Biochemist: Our target is a putative DNA-(apurinic or apyrimidinic site) lyase from *Stichopus japonicus*, perhaps one domain of it. The site is awkward: a strand, Pro111 to Leu114, offers backbone hydrogen bonds, a greasy patch of Met102, Phe107, Met112, Ile126, Leu129 and Tyr130 lies on one side, and Lys67, Asp33 and Glu115 bring charge. A binder has to satisfy all three.
Target sequence: MSCQGNTVGGKFEELKGIIDRVKDKSRIGVCLDTCHAFAAGYDLSTEDGYKKMTDEFDKLVGFHYLKGVHLNDSKGKVGCHLDRHENIGKGFIGLDGFRRLMNDKRFDGIPMILETPPGGDYEKEIKLLYSLVN
Starting minibinder: QNLFKRSKPYLIQLSGVSREDKDRVIRAIREALEEMSDDEDERVIEVELSSGSRLRIDFVNGQLIPN

Co-folded model of the target and the binder:
């Protein structure tokens, strides 16, 4: 999956280096891709893996720069290094991972684009995601 | 505590939109939402795509609805 407009799922240290070299930081925006983060080794299906990813993102990049999310489950296992999207709840991230994200206030108000495979009912997929909110 | 409009993520599915244009869409949505007053519950968001064509997204009652 190509990284356009600073869409990332890992390598936060490298992105930190890029941000540090930019003069006008008010123009910096970053998008997270959940499938890419999972493929890069952040086990979002677990509480510890989710915390590790978000802690490292916050420390190295900062949620101030977060402008959007590409919201995808994964056909591959954690750390597979292949960015293969799956419909929400049908991949290896699973509903527990997305429940954590949907209930994490740091993502409130962020636009999230589903890039999940065709053949699913996207309205049901979006309703499923909102149903995970406590 | 201040009442705010951003209580949950705003979800949207976009088919037939390039990855480059998805970044434009995210930017347009964010800019529109930052402009909205606390009393607004509807907003039309138009996004000029790389092709020059326009995509319309309605924001209604906390949801994004592509048209």
């Amino acid at each position: 999956m190509s990284c356009q407009g600073n869409t990332v799922g890992g390598k936060f240290e490298e992105l930190k280096g890029i941000i540090d070299r930019v003069k006008d930081k008010s123009r910096i925006g970053v998008c997270l891709d959940t499938c890419h983060a999972f493929a890069a080794g952040y086990d979002l299906s677990t509480e510890d893996g989710y915390k590790k990813m978000t802690d490292e993102f916050d420390k190295l990049v900062g949620f101030h720069y977060l402008k959007g999310v590409h919201l995808n489950d994964s056909k591959g296992k954690v750390g597979c290094h292949l960015d293969r999207h799956e419909n929400i709840g049908k991949g290896f991230i699973g509903l527990d991972g997305f429940r954590r994200l949907m209930n994490d206030k740091r993502f409130d108000g962020i636009p999230m684009i589903l890039e999940t495979p065709p053949g699913g009912d996207y309205e049901k997929e979006i309703k499923l995601l909102y149903s995970l909110v406590n | 505590q201040n009442l705010f409009k951003r209580s949950k993520p705003y979800l949207i599915q976009l088919s037939g939109v390039s990855r480059e244009d998805k970044d434009r869409v995210i930017r347009a949505i964010r800019e529109a939402l930052e402009e909205m007053s606390d009393d607004e519950d509807e907003r039309v968001i138009e996004v000029e795509l790389s092709s020059g064509s326009r995509l319309r997204i309605d924001f209604v009652n906390g949801q994004l609805i592509p048209n």

Structural biologist: The binder lays its own strand, Tyr10 to Ile12, along the target's, with a helix beside it. Every structure and every verdict here is a model's opinion of the interface, not a laboratory measurement.

Biochemist: Start with Q13A/K22Q/V25A. Gln13 packs on the target's Leu114 and Tyr122, Lys22 forms a salt bridge with its Glu115, and Val25 touches nothing steadily. What happens?

Structural biologist: Computed binding goes up by a large margin, so this becomes the best design so far. Ala13 keeps only Tyr122, and Gln22 still packs on Ile113 and Glu115 without the salt bridge. Elsewhere, the binder's Arg19 gains a salt bridge with the target's Asp33, which may help, though the three mutations can't be separated.

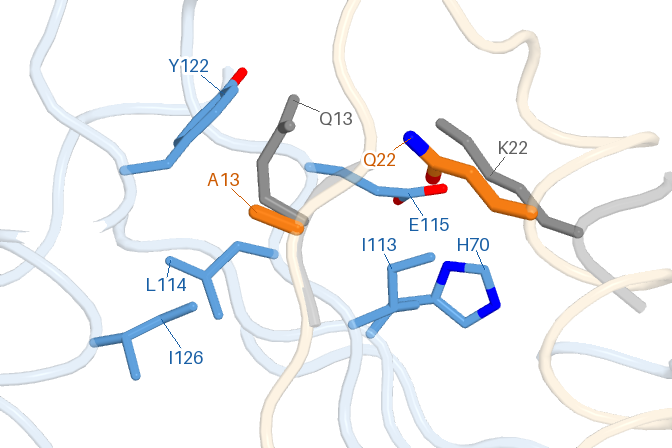
Close-up of Q13A and K22Q, old side chains gray and new ones orange, with target residues including Ile113, Leu114, Glu115 and Tyr122 in blue. Dashes in these pictures mark polar contacts in a single prediction; a bond that most other predictions lack is treated as absent in the text.

Biochemist: Now L14H/R30V/L33Y. Leu14 has been near the target's Ile113, Arg30 packs on Lys67 and Pro111 despite sharing Lys67's charge, and Leu33 only grazes Gly109.

Structural biologist: Computed binding goes down sharply, and the design is dropped. The model no longer settles on a way of docking, so there are no new contacts to read and no telling which mutation does the damage.

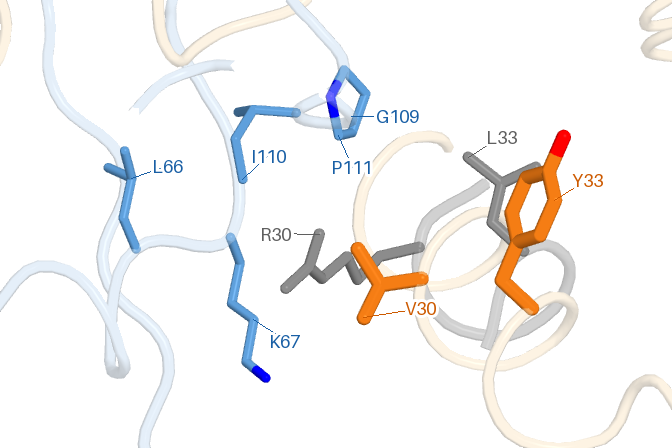
Close-up of R30V and L33Y, laid onto the earlier design's pose, near the target's Lys67, Gly109, Ile110 and Pro111.

Biochemist: What about K8L/P9T? Lys8 packs on the target's Tyr130 and pairs with Gly109 through its backbone, while Pro9 sits on Met102 and Met112.

Structural biologist: Computed binding goes down, so the best design so far stands. Leu8 keeps the backbone pairing but trades Tyr130 for Asp108. Thr9 holds both methionines, yet neighboring Tyr10 loses its backbone bond with Ile110. A disturbed strand edge is a plausible cause.

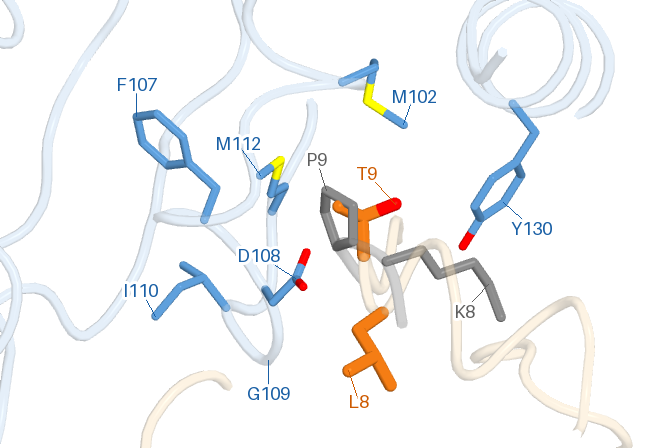
Close-up of K8L and P9T, with target residues including Met102, Asp108, Met112 and Tyr130.

Biochemist: Next, L11N/R19A/Q22M. Leu11 reaches the target's Met102, Met112, Ile126, Leu129 and Tyr130, Arg19 bridges to Asp33 and Glu115, and Gln22 packs on Ile113 and Glu115.

Structural biologist: A steep fall in computed binding, and again no docking the model trusts. The design is set aside. Asn11 would put a polar group against a greasy patch and Ala19 would give up a charge; either could contribute.

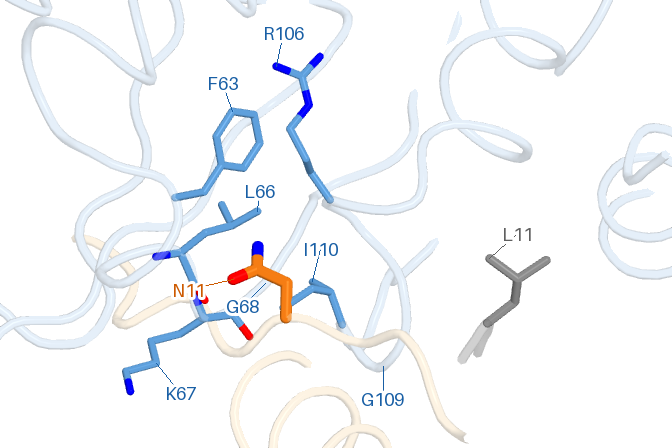
Close-up of L11N, laid onto the earlier design's pose, with target residues including Lys67, Gly68, Gly109 and Ile110.

Biochemist: Then S7A/Q22T. Ser7 only brushes the target's Asp108, and Gln22 is as before.

Structural biologist: Computed binding barely moves, so nothing is carried forward. Ala7 sits just as loosely, and Thr22 packs on His70 and Ile113 instead of Ile113 and Glu115. Both positions seem tolerant, probably because neither side chain carries much of the contact.

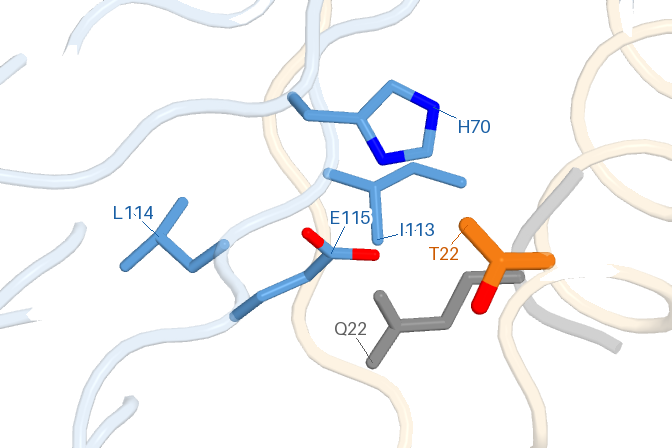
Close-up of Q22T, with the target's His70, Ile113, Leu114 and Glu115.

Biochemist: Consider K8R/S15P/S37P. Lys8 has its Gly109 pairing and Tyr130 contact, Ser15 scarcely meets the target's Tyr122, and Ser37 meets nothing.

Structural biologist: Computed binding goes up, and this is the new best design so far. Arg8 repeats the lysine's contacts, Pro15 now packs on Tyr122, and Pro37 remains free of the target. Pro15 against an aromatic ring is the clearest gain, but the mutations came together.

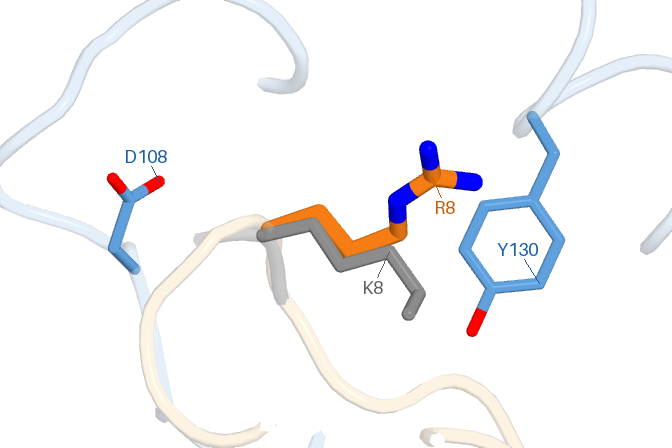
Close-up of K8R, with the target's Asp108 and Tyr130.

Biochemist: From there, R8N/I12V/Q22T. Ile12 packs on the target's Ile113 and pairs through its backbone with Met112 and Leu114; Gln22 now also hydrogen-bonds to His70.

Structural biologist: Computed binding stays about level, and the best design so far is unchanged. Asn8 loses Tyr130, Val12 loses Ile113, and Thr22 loses Glu115 and the hydrogen bond. All the backbone pairing at positions 8 and 12 survives, which may be why so little changes.

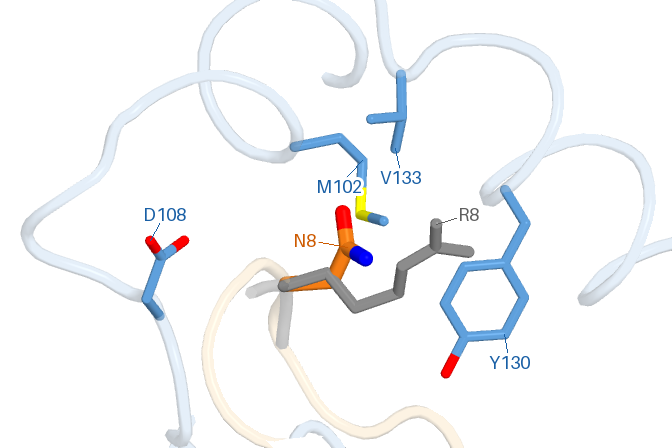
Close-up of R8N, with target residues including Met102, Asp108 and Tyr130.

Biochemist: And L11G/D23E/R30F? Leu11 fills the greasy patch, Asp23 hydrogen-bonds to the target's His70, and Arg30 lies on Lys67 and Pro111.

Structural biologist: Computed binding goes down heavily, so the design is rejected. The binder shifts, Gly11 hardly meets Met112 and Ile126, and neither Glu23 nor Phe30 finds a steady contact. Losing the whole side chain at position 11 probably matters, though the other two changes cloud the picture.

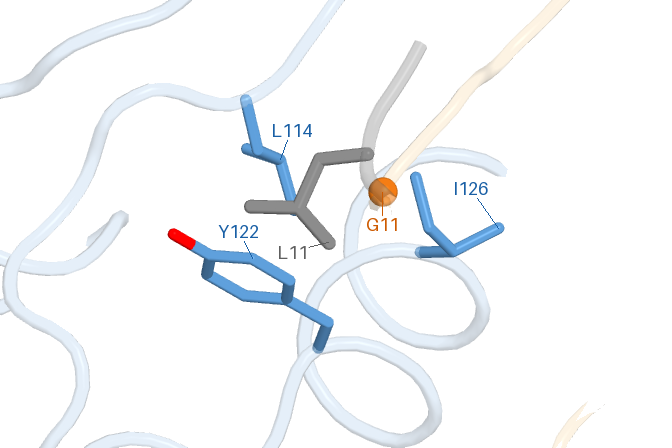
Close-up of L11G, with the old binder laid onto the new pose, near the target's Leu114, Tyr122 and Ile126.

Biochemist: Try S7A/R19F. Ser7 is still at the fringe, while Arg19 has salt bridges with the target's Asp33 and Glu115 and packs on His70.

Structural biologist: Computed binding drops a long way, and the design goes no further. Phe19 packs on Gln4 and His70 but can't form either salt bridge. Since S7A was harmless alongside Q22T, the lost charge at position 19 is the likelier cause.

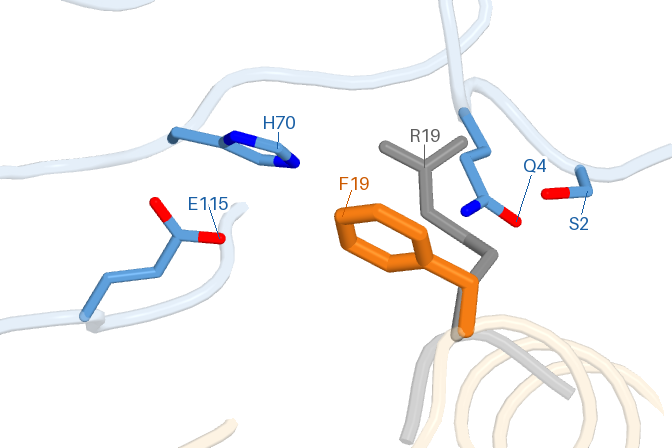
Close-up of R19F, with the old binder laid onto the new pose, near the target's Ser2, Gln4, His70 and Glu115.

Biochemist: Now P9D/D23S. Pro9 packs on the target's Met102, Phe107 and Met112, and its backbone bonds to Tyr130; Asp23 holds His70.

Structural biologist: Computed binding falls far, leaving the best design so far in place. Asp9 keeps the methionines and the backbone bond but loses Phe107 and sits near Asp108, another negative charge. Ser23 swaps His70 for the backbone of Cys3. Repulsion at position 9 is a reasonable suspect.

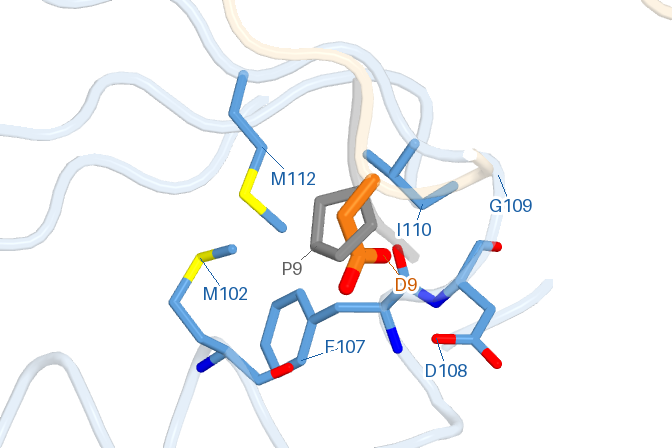
Close-up of P9D, with target residues including Met102, Phe107, Asp108 and Met112.

Biochemist: What of R8E/L11P/R19K? These replace the Arg8 that touches the target's Tyr130, the Leu11 in the greasy patch, and the Arg19 that bridges to Asp33 and Glu115.

Structural biologist: Computed binding goes down, though less drastically, and the design isn't adopted. Glu8 keeps its contacts and adds a backbone bond to Asp108. Pro11 loses Met112 and the backbone bond to Tyr130, while Lys19 keeps Glu115 but not Asp33. The poorer fit at position 11 may contribute.

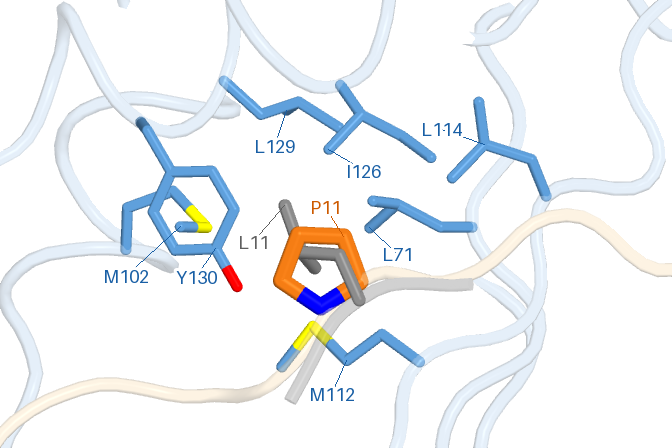
Close-up of L11P, with target residues including Met102, Met112, Ile126, Leu129 and Tyr130.

Biochemist: Then I12E/I26A. Ile12 packs on the target's Ile113, and Ile26 nestles against Cys31, Gly68, Pro111 and Ile113.

Structural biologist: Computed binding collapses, the docking is lost, and the best design so far holds. A charge facing Ile113 and a much smaller side chain at position 26 are both poor matches for a greasy surface, but their effects can't be split.

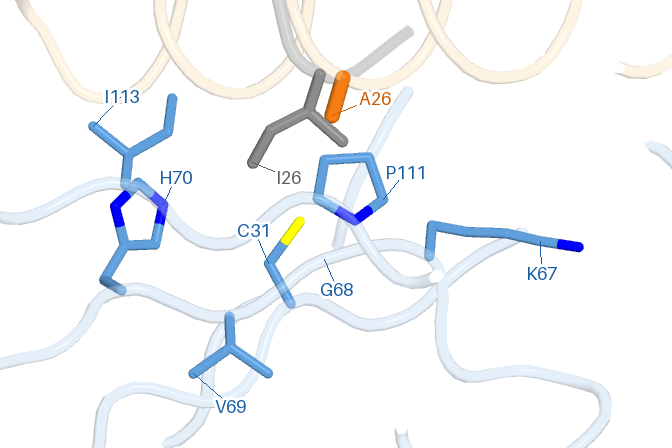
Close-up of I26A, laid onto the earlier design's pose, with target residues including Cys31, Gly68, Pro111 and Ile113.

Biochemist: Would a bigger greasy group do? L11F/Q22N/I26V alters Leu11 in its patch, Gln22 on the target's His70, Ile113 and Glu115, and Ile26 on its four neighbors.

Structural biologist: Computed binding goes down greatly, and the design is discarded. Phe11 keeps every packing contact and adds Leu71, but its backbone bond to Tyr130 disappears and nearby Pro9 loses Met102. Asn22 holds Ile113 and Glu115; Val26 keeps only Ile113. Phe11 may simply be too bulky, though its own contacts don't show it.

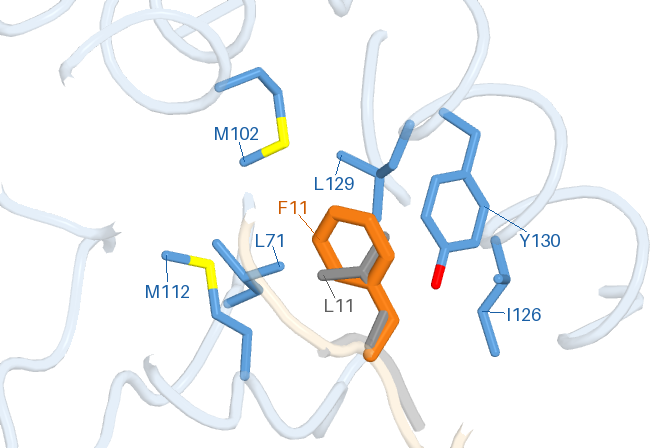
Close-up of L11F, with target residues including Leu71, Met102, Met112, Leu129 and Tyr130.

Biochemist: R6I/P9A/L14I next. Arg6 skims the target's Asp108 and Gly109, Pro9 covers Met102, Phe107 and Met112, and Leu14 lightly meets Ile113.

Structural biologist: Computed binding goes down, so no change is kept. Ile6 still skims Asp108 and Ile14 packs better on Ile113, but Ala9 retains only Met112 and loses the backbone bond to Tyr130. Alanine probably offers too little surface there.

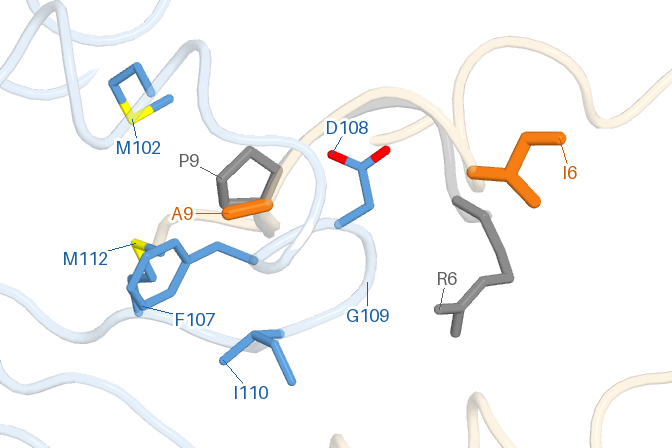
Close-up of R6I and P9A, with target residues including Met102, Phe107, Asp108 and Met112.

Biochemist: And K5Y/R27E/R30H? Lys5 and Arg27 have no steady contacts; Arg30 lies over the target's Lys67 and Pro111.

Structural biologist: Computed binding is essentially flat, and the best design so far remains. Tyr5 still touches nothing, Glu27 reaches the backbone of Met1, and His30 keeps its packing while bonding to the backbone of Lys67. Ile26 loses Pro111, so gains and losses may cancel.

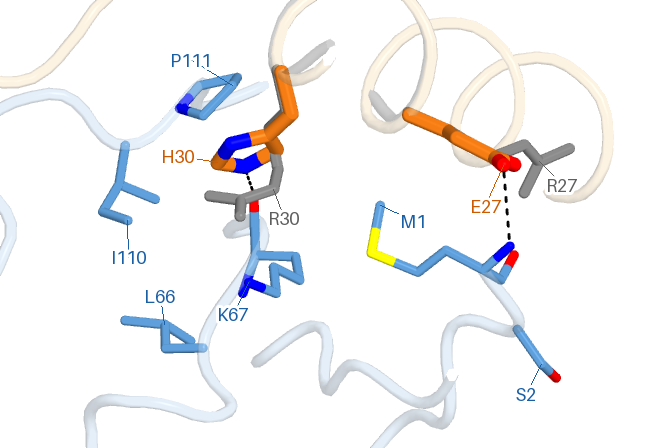
Close-up of R27E and R30H, with target residues including Met1, Lys67 and Pro111.

Biochemist: Y10F/R19K/R30K, then. Tyr10 packs on the target's Gly109 and pairs through its backbone with Ile110 and Met112; Arg19 and Arg30 are as before.

Structural biologist: Again computed binding hardly shifts, and the design isn't carried forward. Phe10 reproduces every tyrosine contact, Lys19 keeps Glu115 but loses Asp33 and His70, and Lys30 adds Ile110. Keeping a positive charge at position 19 probably softens the loss.

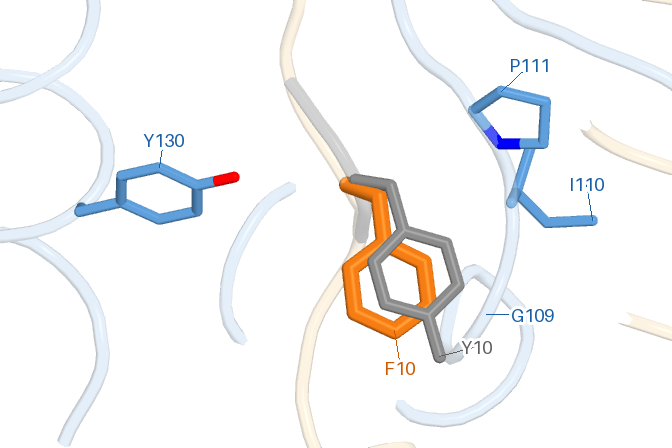
Close-up of Y10F, with the target's Gly109, Ile110, Pro111 and Tyr130.

Biochemist: What about Q22R/R30Y? Gln22 touches the target's His70, Ile113 and Glu115, and Arg30 sits by the like-charged Lys67 and on Pro111.

Structural biologist: Computed binding goes up, giving a new best design so far. Arg22 forms a salt bridge with Glu115, and Tyr30 packs on Lys67, Ile110 and Pro111. Pairing opposite charges at one position and removing a like charge at the other both make sense, but their shares are unknown.

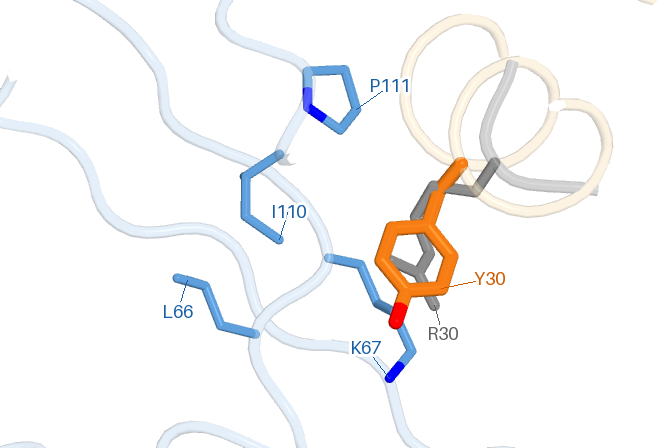
Close-up of R30Y, with the target's Leu66, Lys67, Ile110 and Pro111.

Biochemist: Finally, Y10L/R22Q. Tyr10 has its Gly109 packing and strand pairing, and Arg22 its salt bridge with the target's Glu115.

Structural biologist: Computed binding stays put, so the previous design keeps its place. Leu10 makes the same contacts as tyrosine, and Gln22 still packs on Ile113 and Glu115 without the salt bridge. That bridge may therefore add only modestly.

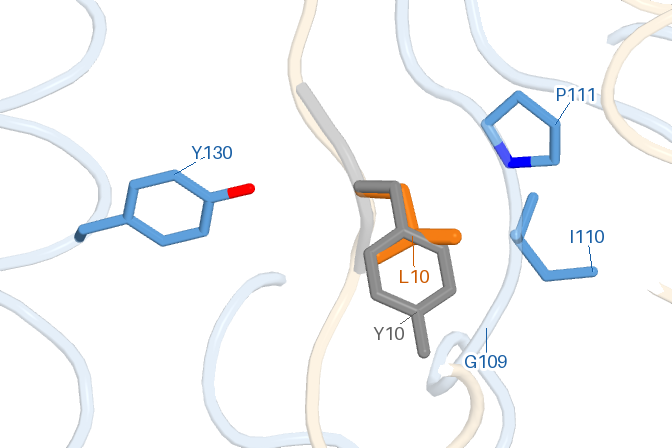
Close-up of Y10L, with the target's Gly109, Ile110, Pro111 and Tyr130.

Biochemist: Which design finishes on top?

Structural biologist: The one carrying Arg22 and Tyr30, with computed binding far above the start.
Final design: QNLFKRSRPYLIALPGVSREDRDRAIRAIYEALEEMPDDEDERVIEVELSSGSRLRIDFVNGQLIPN

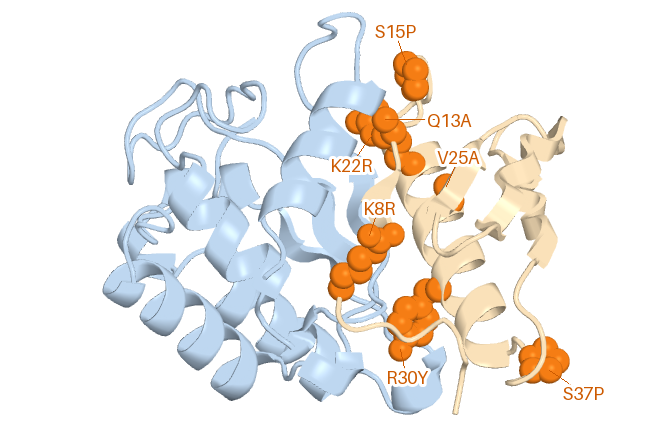
The whole final complex, target pale blue and binder pale orange, with side chains that differ from the start as orange spheres.

Biochemist: So what does this target want from a binder?

Structural biologist: The predictions favor a strand at positions 10 to 12 that pairs with the target's Ile110 to Leu114. Position 10 accepts Tyr, Phe or Leu, and position 12 tolerates Ile or Val, while the one design with Glu there fails. Leu11 looks central: Asn, Gly, Pro and Phe all accompany losses, so a mid-sized greasy side chain seems best, though each arrived with other mutations. Pro9 is similar, with Thr, Asp and Ala all in weaker designs.

Biochemist: And the helix?

Structural biologist: Position 19 favors a positive charge facing Asp33 and Glu115; Arg is the safe choice, and Lys can pass. Ile26 suits its greasy pocket, and both designs that trim it do badly, again in company. Position 22 is forgiving, with Arg a sensible partner for Glu115. Position 30 works with Tyr, and His or Lys hold level, while the designs with Val or Phe fail for reasons we can't isolate. At the edge, Pro15 against Tyr122 looks useful. Above all, avoid polar or shrunken side chains over the greasy patch, and negative charge beside Asp108.